Designing a minibinder against a META domain protein

The target is a META domain-containing protein from a Microthrixaceae bacterium.

Target sequence: MQSDPLDATRWALEYLTLDGVSHMVSGRRVPEIAFLDGRVSADDGVNFAEGTYELEKDSFSASVSSTTSLSYPQEALPEHDLFEHLSSAHAAVLHGDFLHLRFGEGDNELVYHYEEEGAPA

Starting binder sequence: QEEEEEEEEEFTEEELDLMRDIRRFAFKYMPGGHAFYMAILIAILKSAKNSKERVEALKSFYAELQQ

Co-folded model of the target and the binder:
Amino acid sequence: MQSDPLDATRWALEYLTLDGVSHMVSGRRVPEIAFLDGRVSADDGVNFAEGTYELEKDSFSASVSSTTSLSYPQEALPEHDLFEHLSSAHAAVLHGDFLHLRFGEGDNELVYHYEEEGAPA
Amino acid sequence: QEEEEEEEEEFTEEELDLMRDIRRFAFKYMPGGHAFYMAILIAILKSAKNSKERVEALKSFYAELQQ
């Protein structure tokens, strides 16, 4: 029934690229994103949000809002803007076990690695 | 004599782990229930005054979800 390759999947953020510069996830808590039945759940290692997404071929869009307002650590990390990047994403490309969500103009992407079933909750 | 202040530091690892576990569980097993669990999580964050109360409330909520 589902021809959506994102449906029923969960991914861990490996790195993100901002204007061609890649930043490894450096916080203690690895952000993850999950998709199920047209819904998306994401966190940035501190806060989390939920919303909806659509995928047609590689054309991706998500309507995600931050629903928590937990205080971020003193040092700002690149992934702390993750929800804004996700909300502006326009393409999703699957390559091996990696999901690339491209956003904005130029060389910008969130790169997630697929998590196997049975990973700790 | 120490007074309890409303200035909170970051949430503890235990609190963040619990919130992630609750989110993962509710997202996967409670289709259509995400607004409900989010409202309860937000209520816990706003009503509890310290880490101990938050942890206790989160543990209690998670236990109820797993029923």

All structures and binding effects described here are computed, and none is measured.

The first variant, D21R, changes a residue in the binder's first helix that has no steady target contact. Relative to the starting template, predicted binding deteriorates. No reliable pose emerges, so contacts cannot explain the result, although extra positive charge may be unwelcome near the target's arginines.

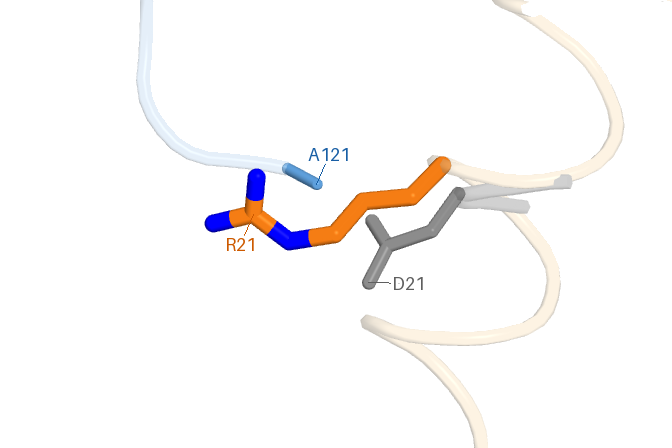
D21R near target Ala121, with the old side chain gray, the new one orange and target residues blue. Here and below, any dashes link polar atoms that lie close in one sampled model; the text goes by what most predictions agree on, which may be fewer bonds.

In E10Y+R23N, the binder's loop residue Glu10 only grazes target Arg28, while its Arg23 lies against Phe48 and forms a salt bridge with Asp43. The pair is a predicted gain for binding and becomes the template. Tyr10 rests on target Ser71, Tyr72 and Pro73, and Asn23 hydrogen-bonds to Ser41 while still touching Phe48. Binder Arg20 also gains a salt bridge to Glu32. Either mutation could be responsible.

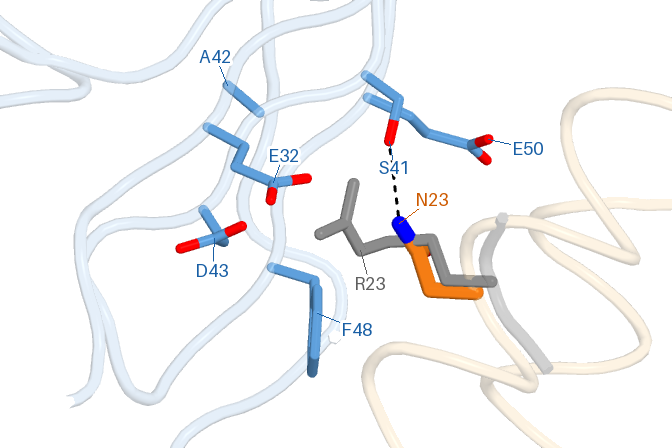
R23N with target Ser41, Asp43 and Phe48.

P31G replaces a proline that sits between the binder's first two helices and touches target Arg39. As a result, predicted affinity is gained, and the mutation is carried forward. Gly31 makes a backbone hydrogen bond to Arg39, probably helped by glycine's conformational freedom.

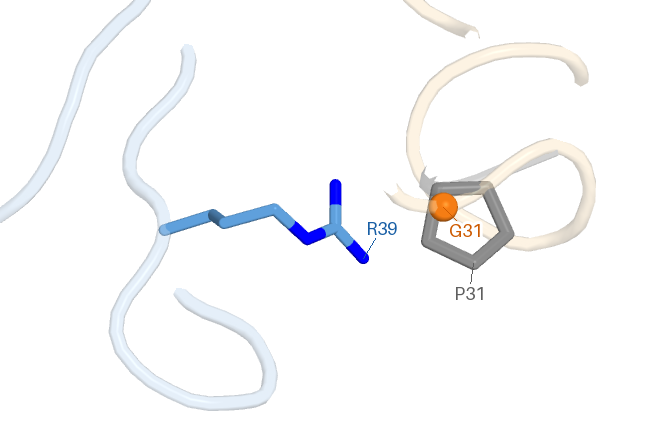
P31G with target Arg39.

L16G+R20N alters the first helix. Binder Leu16 leans on target Arg29, and Arg20 touches Phe48, hydrogen-bonds to the Val30 backbone and pairs with Glu32 and Asp43. Predicted recognition is far poorer than in the template. Both replacements barely reach the target, and the pose shifts. Lost salt bridges, lost packing and a helix loosened by glycine may all contribute.

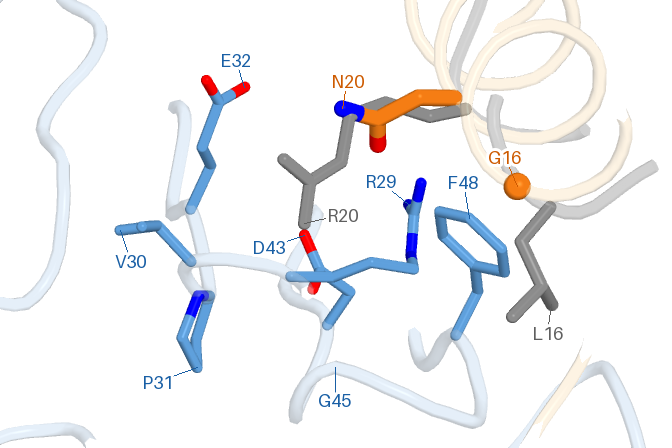
R20N and L16G with target Arg29, Val30, Glu32, Asp43 and Phe48.

In F11W+E13G+L16A+R24M, binder Phe11 touches target Leu70, Glu13 and Leu16 engage Arg29, and Arg24 pairs with Glu32. Predicted binding deteriorates sharply. Trp11 reaches Arg29, Val46 and Leu70, and Met24 meets Ala34 and Pro120, but the binder shifts and the salt bridges from its positions 13, 17 and 24 disappear. The new nonpolar contacts apparently cannot compensate.

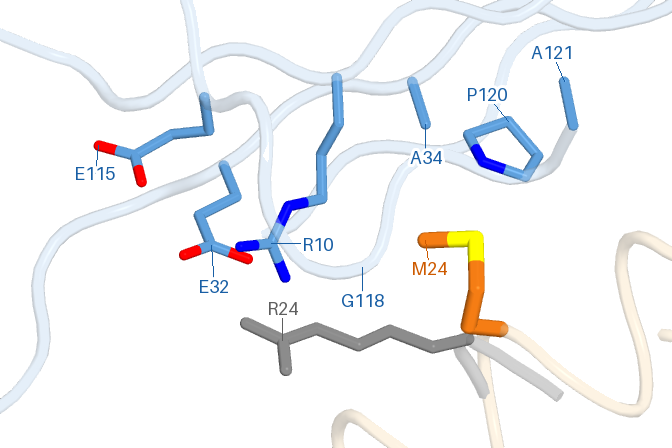
R24M with target Arg10, Glu32, Ala34 and Pro120.

M19R+R20L+F27V+G31I changes binder Met19, which touches target Phe48 and Leu70, the salt-bridging Arg20, and Gly31 beside Arg39. It also replaces Phe27, which lies across target strand residues Ala34 to Leu36 and Arg39 to Ser41. The set is a large predicted loss for binding. No dependable pose remains, and blame cannot be assigned to any one mutation.

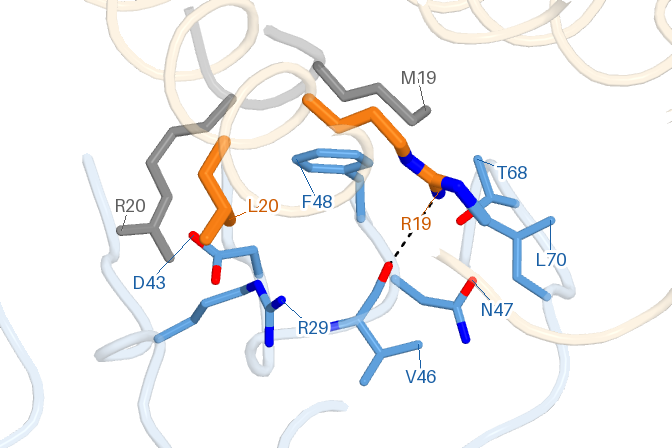
R20L and M19R with target Arg29, Asp43, Phe48 and Leu70.

F27L alone changes the binder's ring on those strands, at a residue that also has a backbone hydrogen bond to target Arg39. Much of the predicted affinity is lost, and the complex cannot be modelled confidently. Leucine is also hydrophobic, so the site probably needs phenylalanine's broad, flat shape.

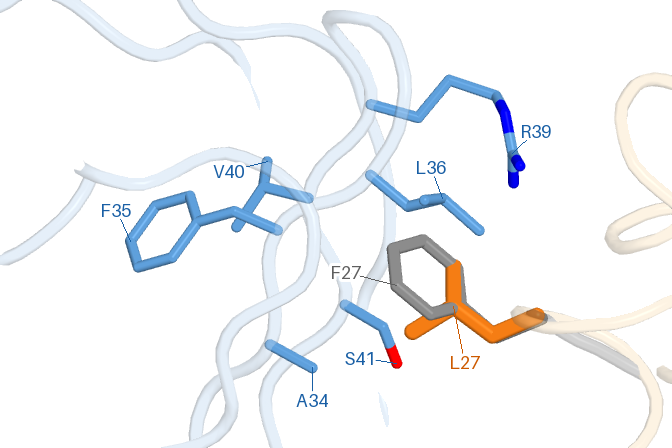
F27L laid onto the template's pose, with target Ala34 to Leu36 and Arg39 to Ser41.

In E13A+K28E, binder Glu13 starts out paired with target Arg29, while Lys28 only brushes Leu36 and Glu117. Predicted recognition is much poorer than the template's. Neither new residue makes substantial contact, the pose moves, and binder Tyr10 leaves Ser71 and Tyr72. The missing salt bridge is a plausible cause, but so is the charge reversal near target Glu117.

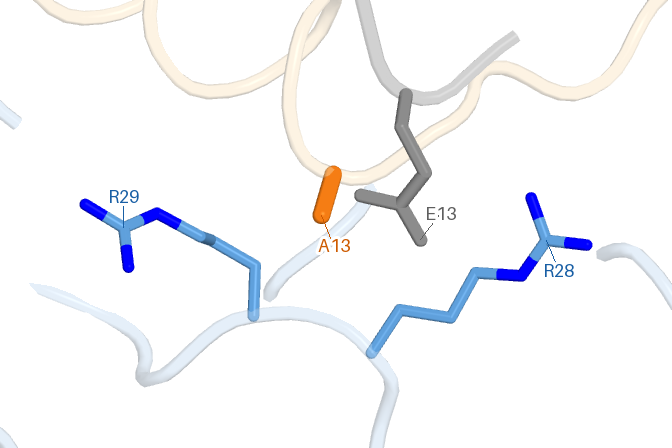
E13A with target Arg28 and Arg29.

F11Y+E13D makes conservative changes to the binder's contacts with target Leu70 and Arg29. Relative to the template, modelled binding deteriorates. Tyr11 still touches Leu70, and Asp13 pairs with both Arg28 and Arg29, so the contacts offer no clear explanation.

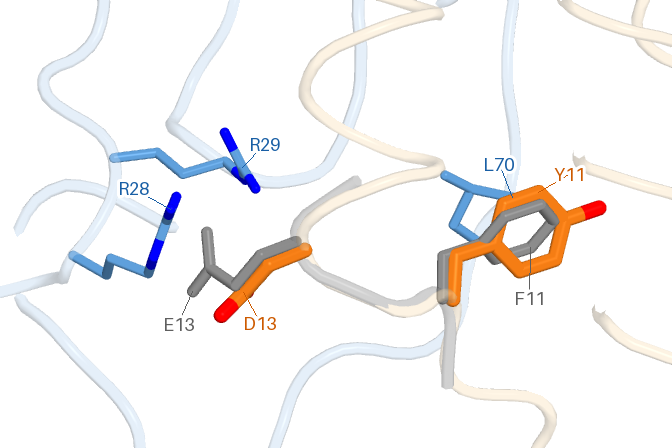
E13D and F11Y with target Arg28, Arg29 and Leu70.

H34S replaces a histidine in the binder's second helix that rests against target Glu50. It is predicted to be roughly binding-neutral, and the template stays. Ser34 hydrogen-bonds to Glu50, but binder Gly31 loses its bond to Arg39, so the changes may cancel.

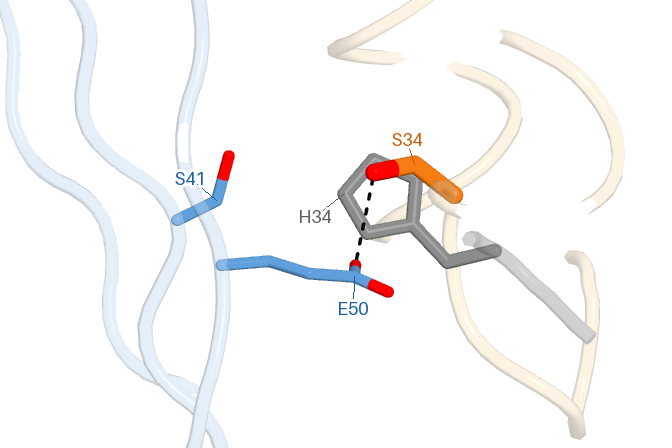
H34S with target Ser41 and Glu50.

Y10E+N23Y changes binder Tyr10, which lies on target Ser71 to Pro73, and Asn23, which bonds to Ser41 and touches Phe48. Predicted affinity falls steeply. Glu10 finds no steady partner, while Tyr23 presses on Ser41 and Phe48 and bonds to the Ala49 backbone. Lost loop contact, added bulk at position 23, or both could be the cause.

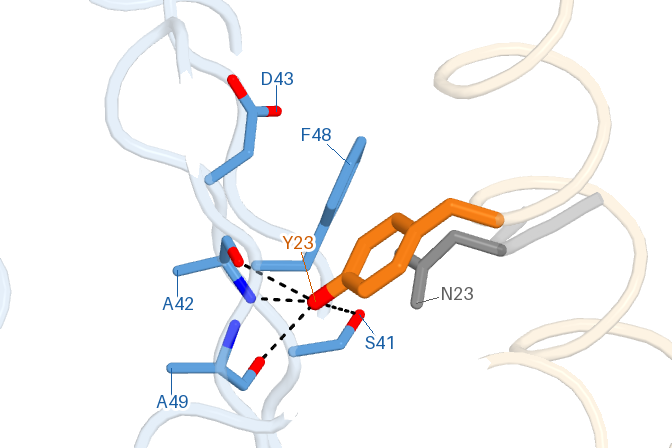
N23Y with target Ser41, Phe48 and Ala49.

M19W enlarges the binder residue touching target Phe48 and Leu70. Predicted recognition is far poorer than in the template. Trp19 contacts Phe48 and Thr68, and neighboring binder Arg20 loses its salt bridge to Glu32. The rigid indole seems too large to fit without disturbing its surroundings.

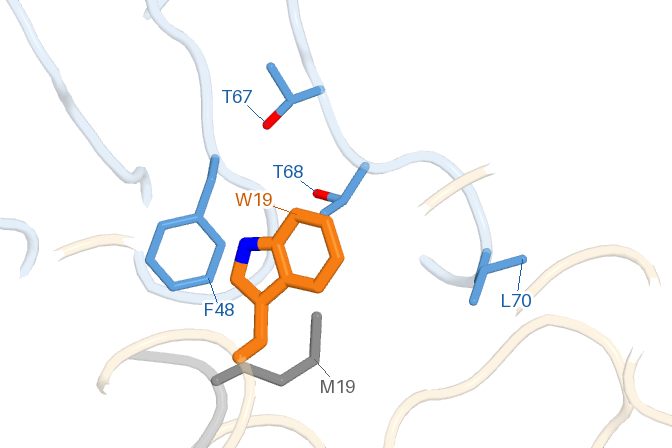
M19W with target Phe48, Thr68 and Leu70.

In E8S+M19L+H34S+I42M, binder Glu8 has no steady contact, Met19 touches target Phe48 and Leu70, His34 touches Glu50, and Ile42 in the second helix touches Thr68. Predicted binding improves, and all four mutations enter the template. Ser8 stays free, Leu19 keeps Phe48, Ser34 bonds to Glu50, and Met42 spans Thr68 and Leu70. Better nonpolar fit is a reasonable guess, but only H34S has been tried alone, with little effect.

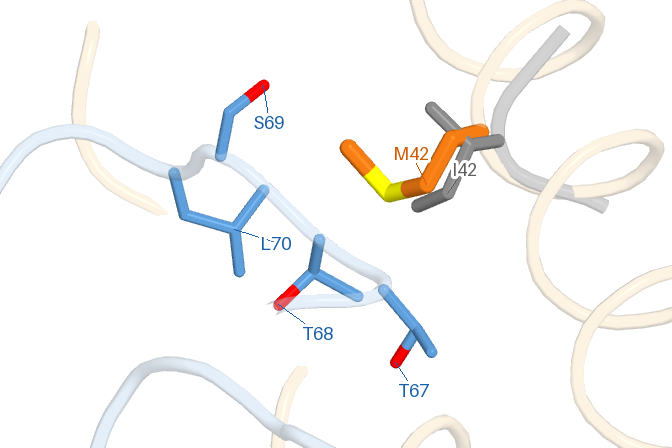
I42M with target Thr68 and Leu70.

Y10F+F11P+L19F+S47G changes binder Tyr10 and Phe11 along the target's Leu70 to Pro73 loop, Leu19 on Phe48, and the noncontacting Ser47. This is a large predicted loss for binding. Phe10 trades Tyr72 for Val46, Pro11 keeps Leu70, Phe19 reaches Phe48 and Thr68 as tryptophan did, and Gly47 touches no target residue. Crowding at position 19 may recur, although proline and glycine could also disturb the binder's backbone.

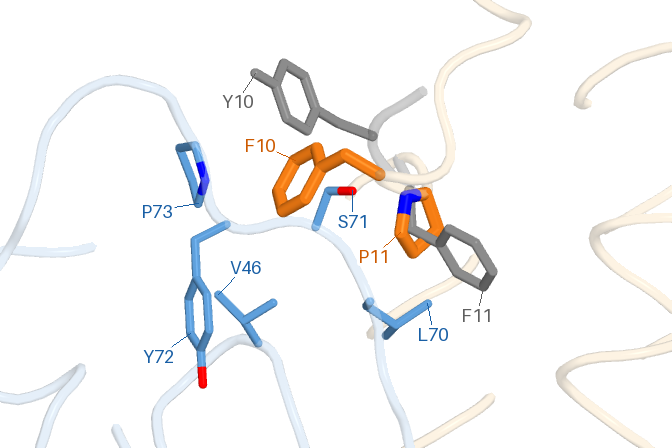
Y10F and F11P with target Val46 and Leu70 to Pro73.

L58G lies in the binder's third helix, without steady target contact. Predicted affinity drops. Gly58 makes no contact either, but binder Gly31 loses its bond to target Arg39. Replacing leucine with glycine probably weakens the fold that supports the interface.

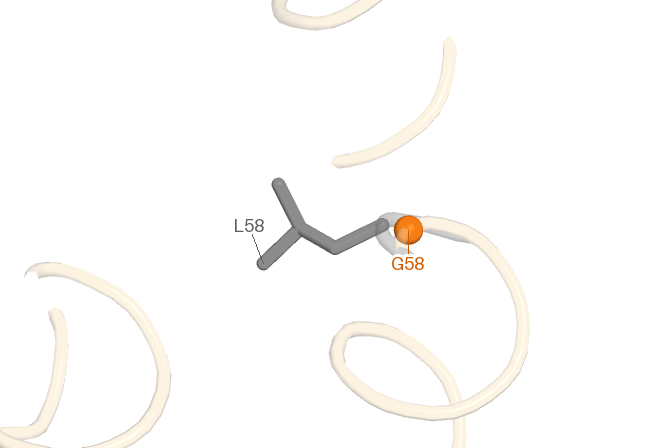
L58G, with no target residue close enough to be drawn.

S34D replaces the binder serine that hydrogen-bonds to target Glu50. Predicted recognition is much poorer than in the template. Asp34 has no steady contact, and the bond from binder Gly31 to Arg39 also goes. Histidine and serine are both tolerated here, which points to repulsion between the two carboxylates.

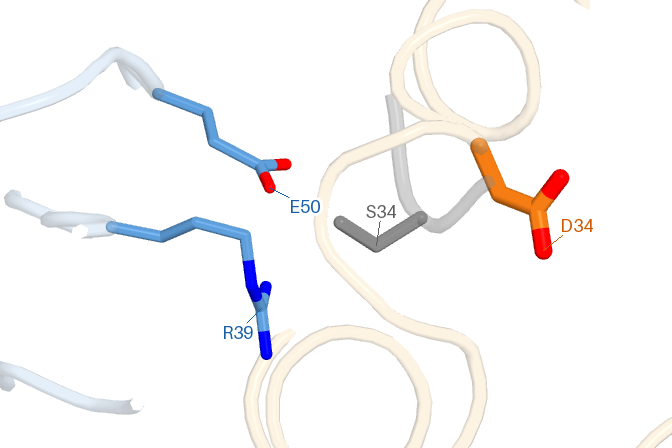
S34D with target Arg39 and Glu50.

Y10R+D17E+R20I+G31N changes the binder's contacts with the target's Ser71 to Pro73 loop, Arg29, the Glu32 and Asp43 pair, and Arg39, respectively. Predicted binding deteriorates greatly, and no trustworthy pose is found. Losing Arg20 may matter, as in earlier variants, but its effect is not isolated.

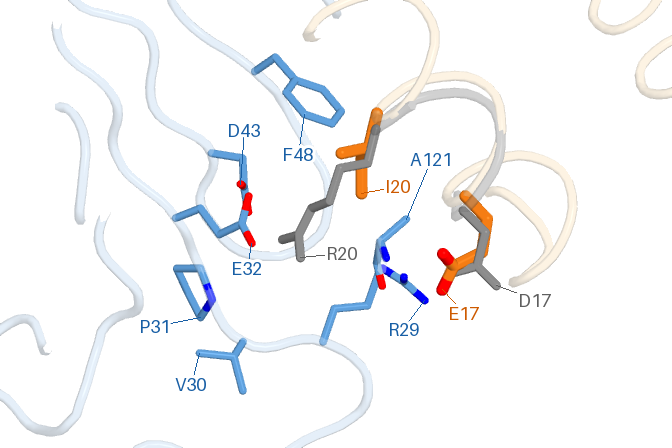
R20I and D17E laid onto the template's pose, with target Arg29, Glu32, Asp43 and Phe48.

R20N+F27S+K28I+G31D replaces the binder's salt-bridging Arg20, Phe27 on the target strands, Lys28 near target Leu36, and Gly31 beside target Arg39. The combination is a severe predicted loss for binding, with no credible pose. Given the F27L result, removing the ring could be enough to explain it.

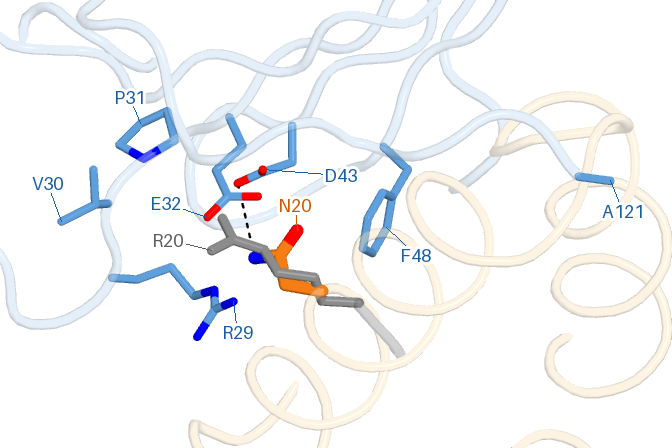
R20N with target Val30, Glu32, Asp43 and Phe48.

F36Y adds a hydroxyl to a residue in the binder's second helix that has no steady target contact. Predicted affinity is essentially neither gained nor lost, and the mutation is not kept. Tyr36 also stays off the target, which probably explains the tolerance.

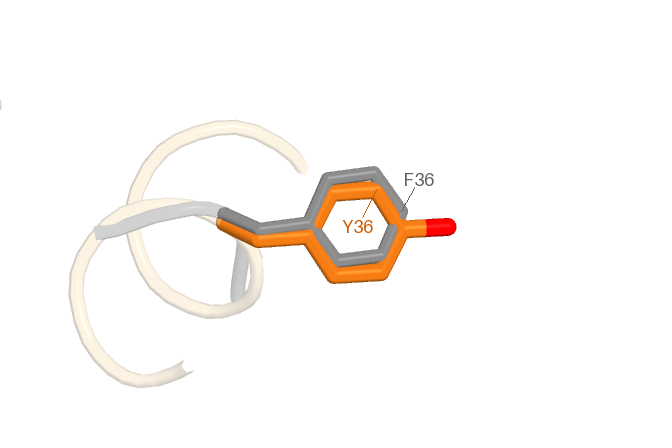
F36Y, with no target residue near enough to be drawn.

The best design is therefore E8S+E10Y+M19L+R23N+P31G+H34S+I42M, which has a confidently modelled interface and is predicted to bind far better than the start.

Final binder sequence: QEEEEEESEYFTEEELDLLRDINRFAFKYMGGGSAFYMAILMAILKSAKNSKERVEALKSFYAELQQ

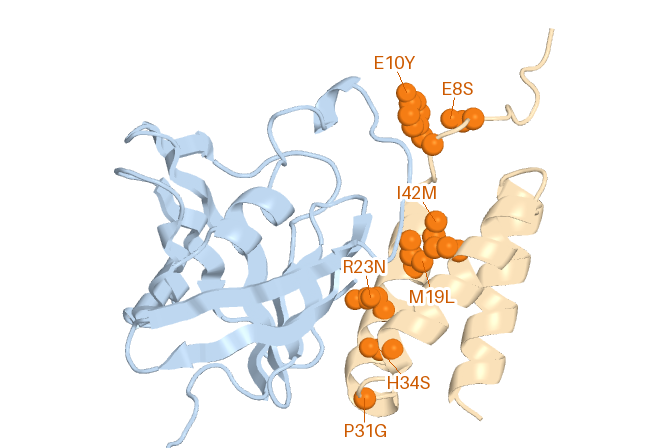
The final complex, with the target pale blue, the binder pale orange and side chains that differ from the start as orange spheres.

For this target, the predictions favor phenylalanine at binder position 27, covering the strands around target Ala34 and Val40. They favor a medium aliphatic residue at binder position 19 against target Phe48, glycine at 31 beside target Arg39, and serine or histidine at 34 facing target Glu50.

With less certainty, because these positions change only alongside others, they favor binder Arg20 and Arg24 against target Glu32, with Arg20 also reaching Asp43, and binder Glu13, Leu16 and Asp17 around target Arg29. The same caution applies to binder Asn23 at target Ser41, and to binder Tyr10, Phe11 and Met42 along the target loop from Thr68 to Pro73.

In the binder, the predictions argue against a smaller residue at 27, a bulky aromatic at 19, an acid at 34, arginine at 21, and glycine in place of Leu58 in the supporting helix.